Substitutions in a minibinder against an Acinetobacter DUF2237 protein

The binder covers a surface made mostly of loops on a DUF2237 domain-containing protein from Acinetobacter, where aromatic side chains lie among polar groups and exposed backbone. All structures and binding outcomes here are predicted by computation rather than measured.

Target sequence: MSIHPDPNINRLNVLGEPLSSCCFDPITGYFRNGFCHTATTDLGQHTVCAQMTSEFLNYSQKVGNDLITPFPEAGFPGLKPGDFWCICVTRWVDAYQDGYAPPIKIQACHQAALSYVPLDVLMDYAV

Starting binder, a three-helix minibinder of 64 residues: QKLSFDEMEKIAEKLLERAKGNKELQKSIKKFLKIIKKLKEAKNEEIYDIVLSMLEELIKNMDF

Computed backbone of the complex, before any changes:
Amino acid sequence: MSIHPDPNINRLNVLGEPLSSCCFDPITGYFRNGFCHTATTDLGQHTVCAQMTSEFLNYSQKVGNDLITPFPEAGFPGLKPGDFWCICVTRWVDAYQDGYAPPIKIQACHQAALSYVPLDVLMDYAV
Amino acid sequence: QKLSFDEMEKIAEKLLERAKGNKELQKSIKKFLKIIKKLKEAKNEEIYDIVLSMLEELIKNMDF
């Protein structure tokens, strides 16, 4: 399993600044390195550092992305309200469209998220 | 210690269950399951790292 970010993908956040860490406990990210780094192999585009709410977690489970149930064999701890996690950008956009988007750590959202969602939308959810 | 091919298969079956909302990922996991079922009879240590890497890539591309 690679733990190194792809050198061909920049490490800037959606504000054009160096990407801040998302969370180390639970340790998150496509590379499980605490950052919402991405790569061409990251088909899900885990670029949005979201703060879990009860509403979003329940919504996400209903639409087929269970973020609550632990899966230790896959390195997934299960999430609780208040945890930060690098989630798939399209999952965040779906939640936004359905009225369940969680708040985000804007400095920890990778610039690649902007290919899917405008910055002004993300800024409305910044904590 | 080291995952057995049987353990890798069980993990992949759980991944498939968790991939209900992602049809392309389901296809990839089902392909892996076909491969590992054939390879369990071979007991070929030389391909162990390849099979483990395939499983790890499936895990990385889950939506969680």
């Amino acid at each position: 399993m690679s733990i190194h970010p792809d050198p061909n993908i920049n490490r800037l956040n959606v504000l054009g600044e160096p990407l801040s860490s998302c969370c180390f406990d639970p340790i998150t990210g496509y590379f499980r390195n605490g950052f919402c780094h991405t790569a061409t192999t990251d088909l899900g585009q885990h670029t949005v550092c979201a703060q879990m709410t009860s509403e979003f977690l329940n919504y996400s489970q209903k639409v087929g992305n269970d973020l609550i149930t632990p899966f230790p064999e896959a390195g997934f701890p299960g999430l609780k309200p208040g945890d930060f996690w690098c989630i798939c950008v399209t999952r965040w956009v779906d939640a936004y469209q359905d009225g369940y988007a969680p708040p985000i750590k804007i400095q920890a959202c990778h610039q690649a998220a902007l290919s899917y969602v405008p910055l002004d939308v993300l800024m409305d959810y910044a904590v | 210690q080291k995952l057995s091919f049987d353990e890798m298969e069980k993990i992949a079956e759980k991944l498939l269950e968790r991939a209900k909302g992602n049809k392309e990922l389901q296809k990839s996991i089902k392909k892996f399951l076909k491969i590992i079922k054939k390879l369990k009879e071979a007991k070929n240590e030389e391909i162990y790292d390849i099979v483990l890497s395939m499983l790890e890539e499936l895990i990385k591309n889950m939506d969680f």

Substitutions are always in the binder. Each mutant is made from, and compared with, the current lead, meaning the best design so far.

1. How does p.Leu15Val + p.Asn61His + p.Asp63Leu + p.Phe64Tyr compare with the starting design? Predicted affinity is far lower, and no reliable binding arrangement emerges. In the lead, Leu15 of helix 1 touches target Phe71, and Asn61 of helix 3 hydrogen-bonds to target Leu43's backbone. In the tail, Asp63 forms a salt bridge with target Arg91, while Phe64 rests against target Phe71, Ala74 and Phe76. Leucine cannot keep that salt bridge, but any of the substitutions could contribute.

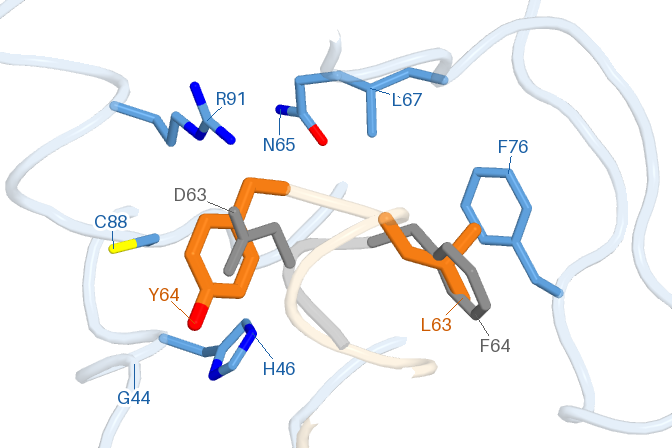
Binder p.Phe64Tyr + p.Asp63Leu near target His46, Phe76 and Arg91, with old side chains gray, new ones orange and target residues blue. The close-ups each come from a single predicted structure, whose polar contacts are dashed; the text goes by what most predictions agree on, which may be fewer bonds.

2. What does p.Lys60Met do in helix 3? Predicted affinity increases, making this the current lead. Lys60 lies against target Met1 and Tyr30 and hydrogen-bonds to the backbone of Ser2; Met60 instead meets target Ile3, Tyr30 and Phe31. A flexible, uncharged chain probably suits these hydrophobic neighbors well enough to outweigh losing both that bond and binder Glu56's contact with target Met1.

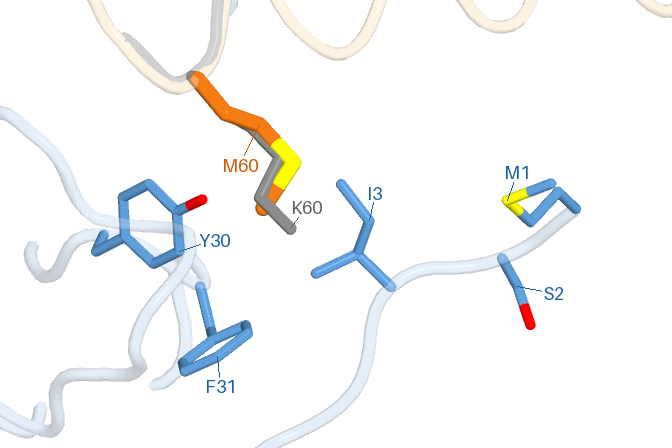
Binder p.Lys60Met beside target Ile3, Tyr30 and Phe31.

3. What follows from p.Arg18Phe + p.Lys34Pro? Predicted affinity is higher, and both substitutions carry forward. In helix 1, Phe18 keeps the arginine's packing against target Thr69 and Phe71 but gives up hydrogen bonds to the Asp66 and Thr69 backbone. Binder Asp63 gains a backbone hydrogen bond to target His46. Aromatic packing is a plausible explanation, though position 34, away from the target in helix 2, may also matter.

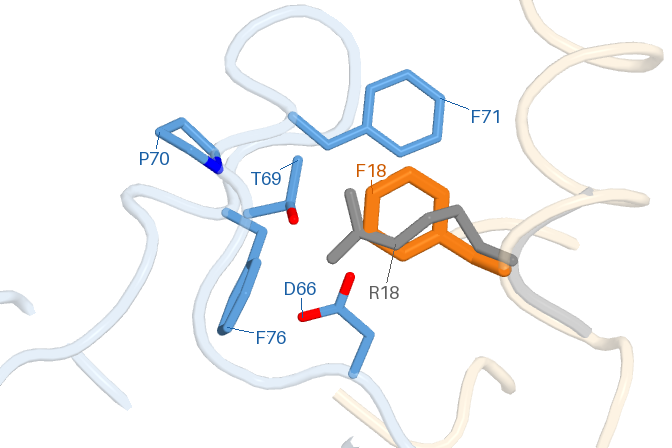
Binder p.Arg18Phe near target Asp66, Thr69 and Phe71.

4. How does p.Glu24Gln + p.Lys27Glu fare? Predicted affinity is essentially unchanged, so the lead stays. Neither helix 2 position holds a contact with the target before or after, which probably explains why the altered charges matter little.

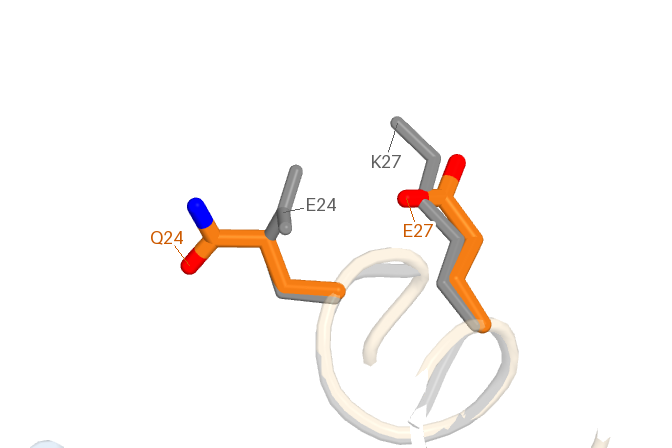
Binder p.Glu24Gln + p.Lys27Glu, with no target residue close enough to draw.

5. What happens with p.Ile59Val + p.Met60Ala + p.Asn61Ile + p.Phe64Leu? Predicted affinity decreases sharply, and the binder cannot be placed with confidence. Valine and alanine shorten the helix 3 side chains that reach target Ala74, Tyr30 and Phe31. Isoleucine lacks the amide with which Asn61 now bonds to the backbone of target Thr41 and Leu43, and leucine removes the tail's aromatic ring. These likely costs cannot be separated.

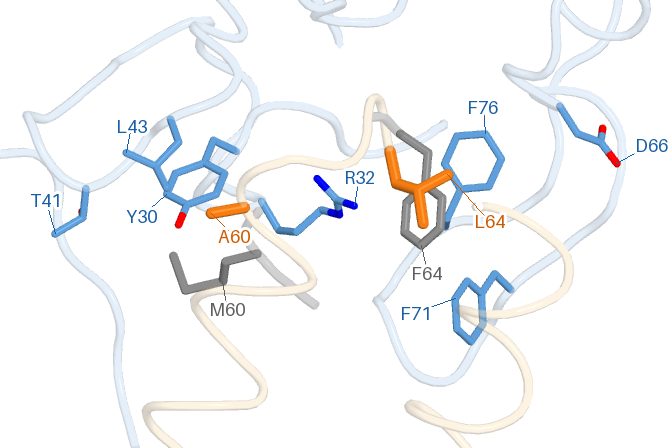
Binder p.Phe64Leu + p.Met60Ala with target Tyr30, Phe71 and Phe76.

6. What is the effect of p.Asn22Asp, in the loop after helix 1? Predicted affinity is much lower. Asn22 only grazes target Arg91, and although an acid might be expected to pair with arginine, Asp22 makes no lasting contact. Binder Gly21 loses its backbone hydrogen bond to Arg91, and binder Asn61 loses its bonds to target Thr41 and Leu43. This suggests that the loop influences how the whole binder sits.

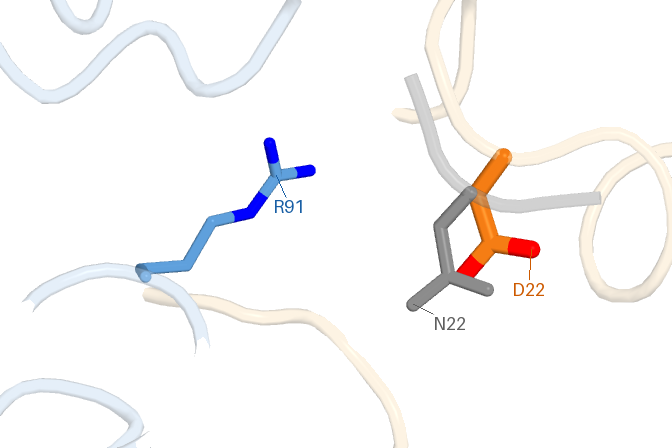
Binder p.Asn22Asp near target Arg91.

7. Where does p.Glu56Lys + p.Ile59Thr + p.Met60Val + p.Asp63Asn leave the design? Predicted affinity decreases greatly, with no dependable model of the complex. Glu56 has no steady contact to lose. However, threonine brings a hydroxyl to the position facing target Ala74, valine has less reach toward target Tyr30 and Phe31, and asparagine lacks the charge that pairs with target Arg91. Any of these could be responsible.

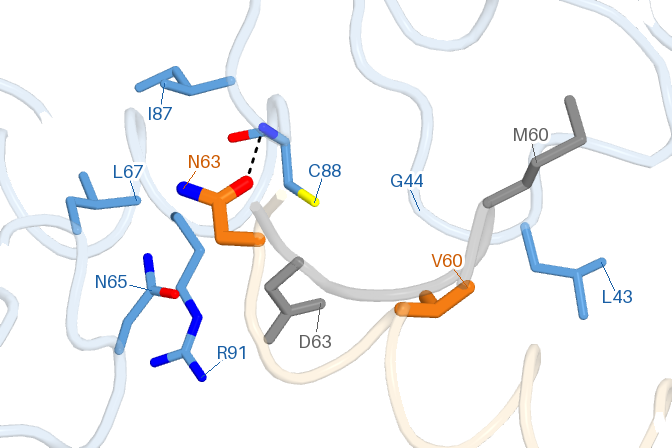
Binder p.Asp63Asn + p.Met60Val with target Leu43, Cys88 and Arg91.

8. How does binding respond to p.Lys14Val + p.Gly21Asn + p.Met60Ile + p.Asp63His? Predicted affinity is far lower, and the binder's position is uncertain. The mutant removes the charges behind the lead's salt bridges, from Lys14 in helix 1 to target Glu73 and from Asp63 to target Arg91. It also replaces Met60 and the loop residue Gly21, whose backbone bonds to target Gly64 and Arg91, perhaps helped by glycine's flexibility.

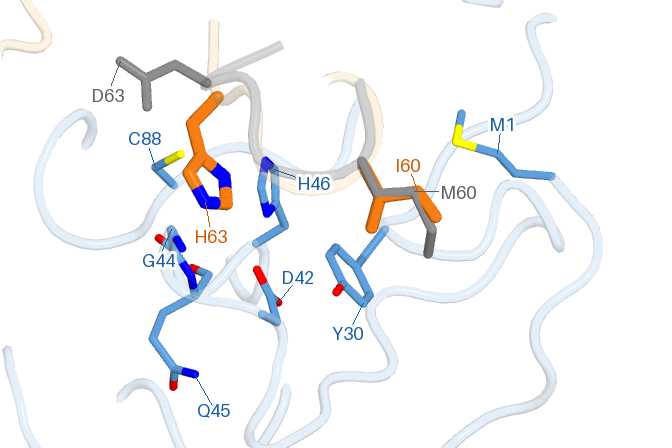
Binder p.Met60Ile + p.Asp63His, overlaid on the lead's pose, near target Tyr30, His46 and Cys88.

9. What comes of p.Ile59Thr + p.Phe64Leu? Predicted affinity decreases steeply. Thr59 still touches target Ala74, and Leu64 still meets target Phe71 and Phe76. Position 64, however, loses Ala74, and its backbone hydrogen bond moves from target Trp85 to Arg32. Binder Gly21, Met60 and Asn61 lose contacts with target Arg91, Phe31 and Thr41, respectively. The smaller side chains may fill this hydrophobic patch less well, though neither is tested alone.

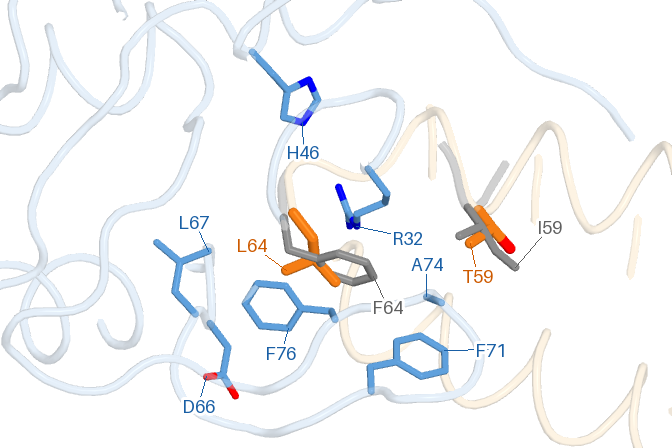
Binder p.Phe64Leu + p.Ile59Thr with target Phe71, Ala74 and Phe76.

10. How does p.Leu15Met + p.Leu25Met + p.Lys38Ala + p.Ser53Glu perform? Predicted affinity increases, and the mutant becomes the current lead with all four substitutions. Only position 15 contacts the target, meeting Phe71 as either leucine or methionine; the others lie in helices 2 and 3. Methionine may adapt better to the ring, but the unchanged contacts do not explain the gain.

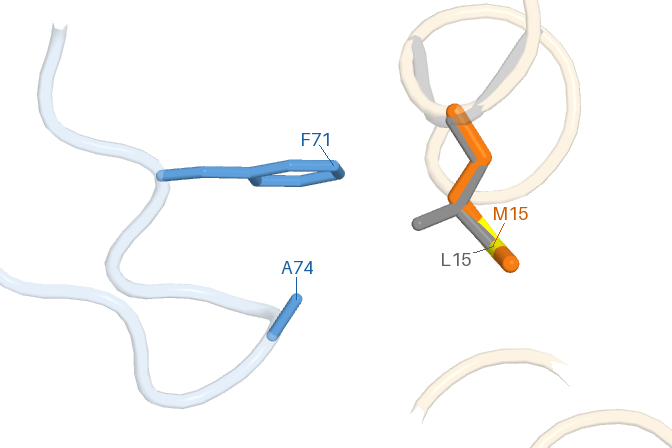
Binder p.Leu15Met beside target Phe71 and Ala74.

11. What results from p.Phe18Arg + p.Asn61Phe + p.Asp63Asn + p.Phe64Leu? Predicted affinity is much lower. Arg18 recovers its hydrogen bonds to target Asp66 and Thr69, but Phe61 only touches target Leu43, without the asparagine's bonds. Asn63 stays beside target His46 and Cys88 without the Arg91 salt bridge, and Leu64 loses target Ala74 and Trp85. Binder Gly21 loses its backbone bonds, and binder Met60 leaves target Phe31. The cost appears to be spread across the interface.

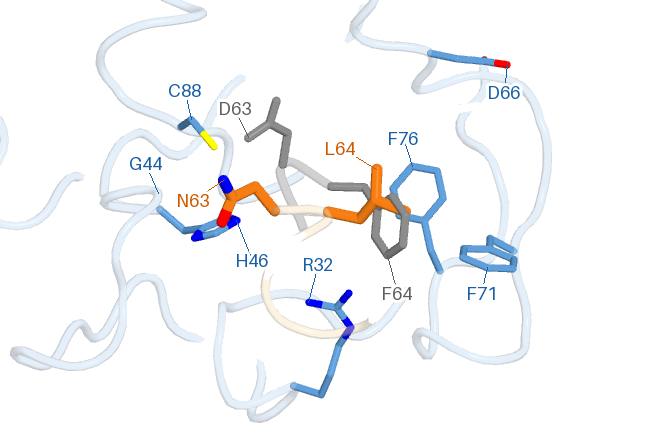
Binder p.Phe64Leu + p.Asp63Asn with target His46, Phe71, Phe76 and Cys88.

12. What does p.Lys31Glu do in helix 2? Predicted affinity stays about level, and the lead is retained. Neither side chain engages the target, so this charge reversal probably lies too far from the interface to matter.

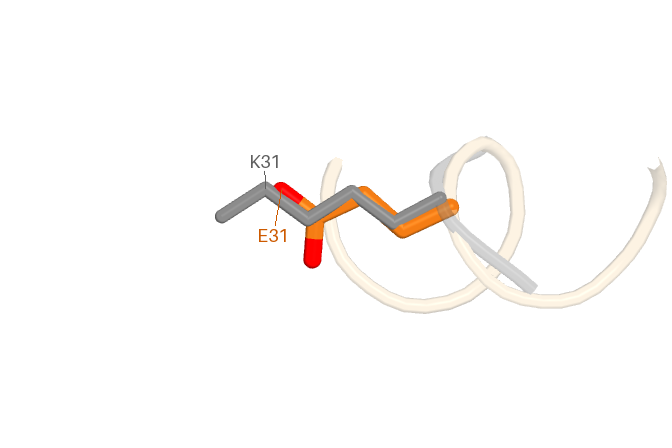
Binder p.Lys31Glu, with no target residue in drawing range.

13. How does p.Gly21Ala + p.Ile59Tyr + p.Asp63Asn + p.Phe64Tyr compare? Predicted affinity decreases markedly, and no trustworthy complex is found. Alanine may constrain the loop that bonds to target Gly64, the tyrosines add bulk and hydroxyls where the lead meets target Ala74 and Phe76, and asparagine removes the charge facing target Arg91. No single cause can be picked out.

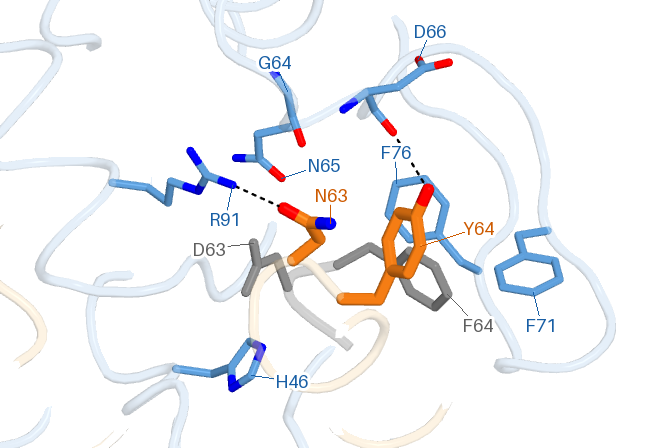
Binder p.Phe64Tyr + p.Asp63Asn with target His46, Phe71, Phe76 and Arg91.

14. What happens with p.Lys23Pro + p.Glu46Thr? Predicted affinity is about the same, leaving the lead in place. Position 23 begins helix 2, where proline is often tolerated, and position 46 lies in a loop. Neither has a stable target contact in either design.

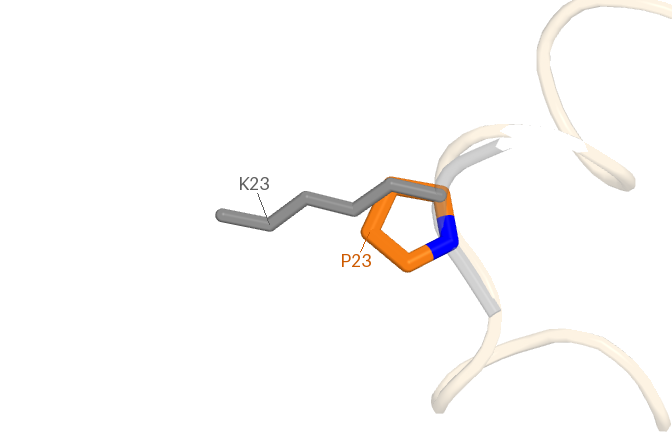
Binder p.Lys23Pro, with no target residue near enough to show.

15. What is the effect of p.Ser4Thr + p.Phe32Tyr + p.Ala38Glu + p.Glu53Arg? Predicted affinity holds steady, and nothing carries forward. These positions, in the opening loop and helices 2 and 3, remain off the interface. The result suggests that the lead does not depend on Ala38 or Glu53 from mutant 10.

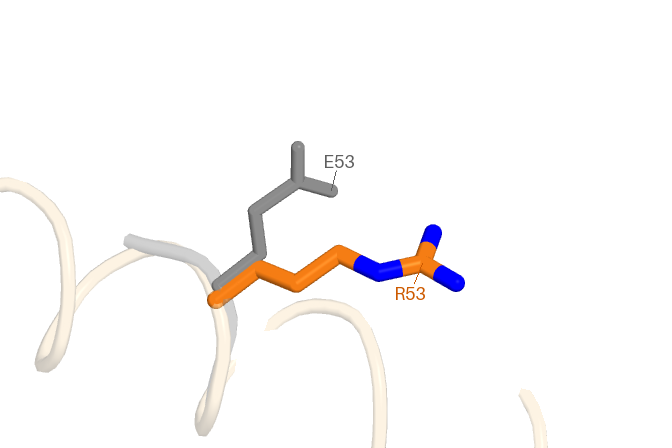
Binder p.Glu53Arg, with no target residue close enough to draw.

16. How does p.Ile11Lys + p.Asn22Leu + p.Ile59Ala + p.Asn61Ser fare? Predicted affinity is far lower, with no convincing placement on the target. Lysine puts a charge where Ile11 of helix 1 meets target Phe71 and Glu73, and leucine replaces the sensitive Asn22. Alanine and serine may be too short to reach target Ala74 and the Thr41 and Leu43 backbone, respectively. Their separate effects are unknown.

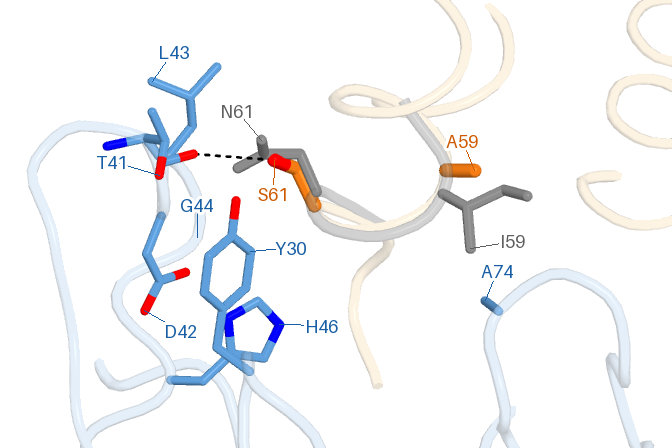
Binder p.Asn61Ser + p.Ile59Ala with target Thr41, Leu43 and Ala74.

17. What follows from p.Gln1Asn + p.Gln26Arg + p.Val51Ala + p.Glu57Leu? Predicted affinity shows no real change, so the lead stands. In helix 3, Leu57 brushes target Tyr30 and Thr41, which Glu57 does not, and binder Asn61 gains a hydrogen bond to Tyr30. The other positions stay clear of the target. Added contacts need not improve the prediction.

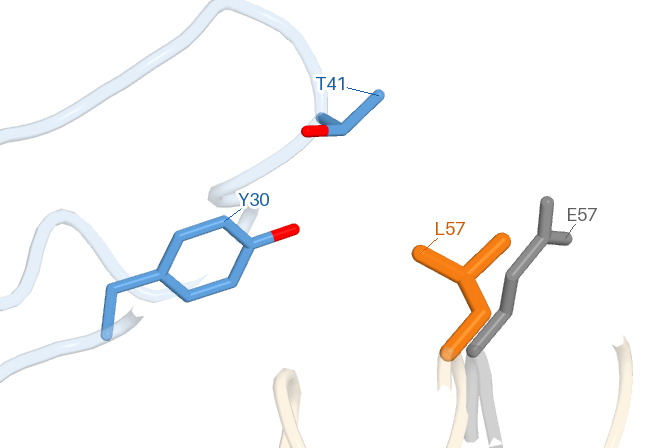
Binder p.Glu57Leu near target Tyr30 and Thr41.

The best design overall is mutant 10, with far higher predicted affinity than the start and a confidently modelled interface. It carries p.Leu15Met + p.Arg18Phe + p.Leu25Met + p.Lys34Pro + p.Lys38Ala + p.Ser53Glu + p.Lys60Met.

Its sequence is: QKLSFDEMEKIAEKMLEFAKGNKEMQKSIKKFLPIIKALKEAKNEEIYDIVLEMLEELIMNMDF

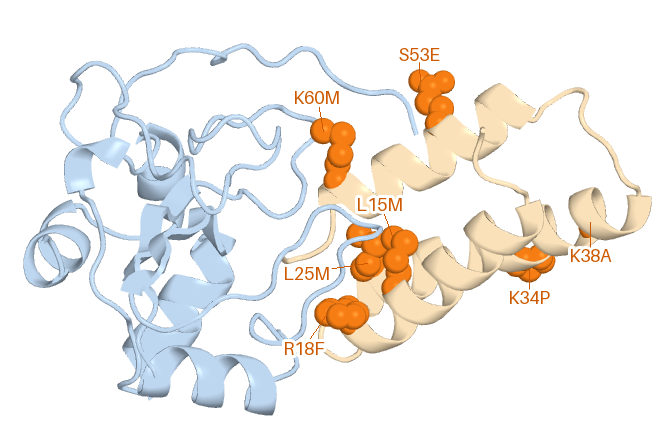
The whole final complex, with the target pale blue, the binder pale orange and side chains that differ from the start as orange spheres.

For this target, the predictions favor hydrophobic cover of its aromatic loops. Binder Ile11, Met15, Phe18 and Phe64 gather around target Phe71, with Ile59 beside target Ala74. Binder Met60 against target Tyr30 and Phe31 is the one gain traced to a single substitution. The favored polar groups are a positive Lys14 facing target Glu73, a negative Asp63 facing target Arg91, and an Asn61 amide bonded to target backbone, along with the Gly21 and Asn22 loop.

The predictions argue against aspartate at binder position 22, and against shrinking, enlarging or neutralizing the contact residues at 59 to 64, although that evidence comes from combined substitutions. Most changes away from the interface leave predicted affinity about where it is.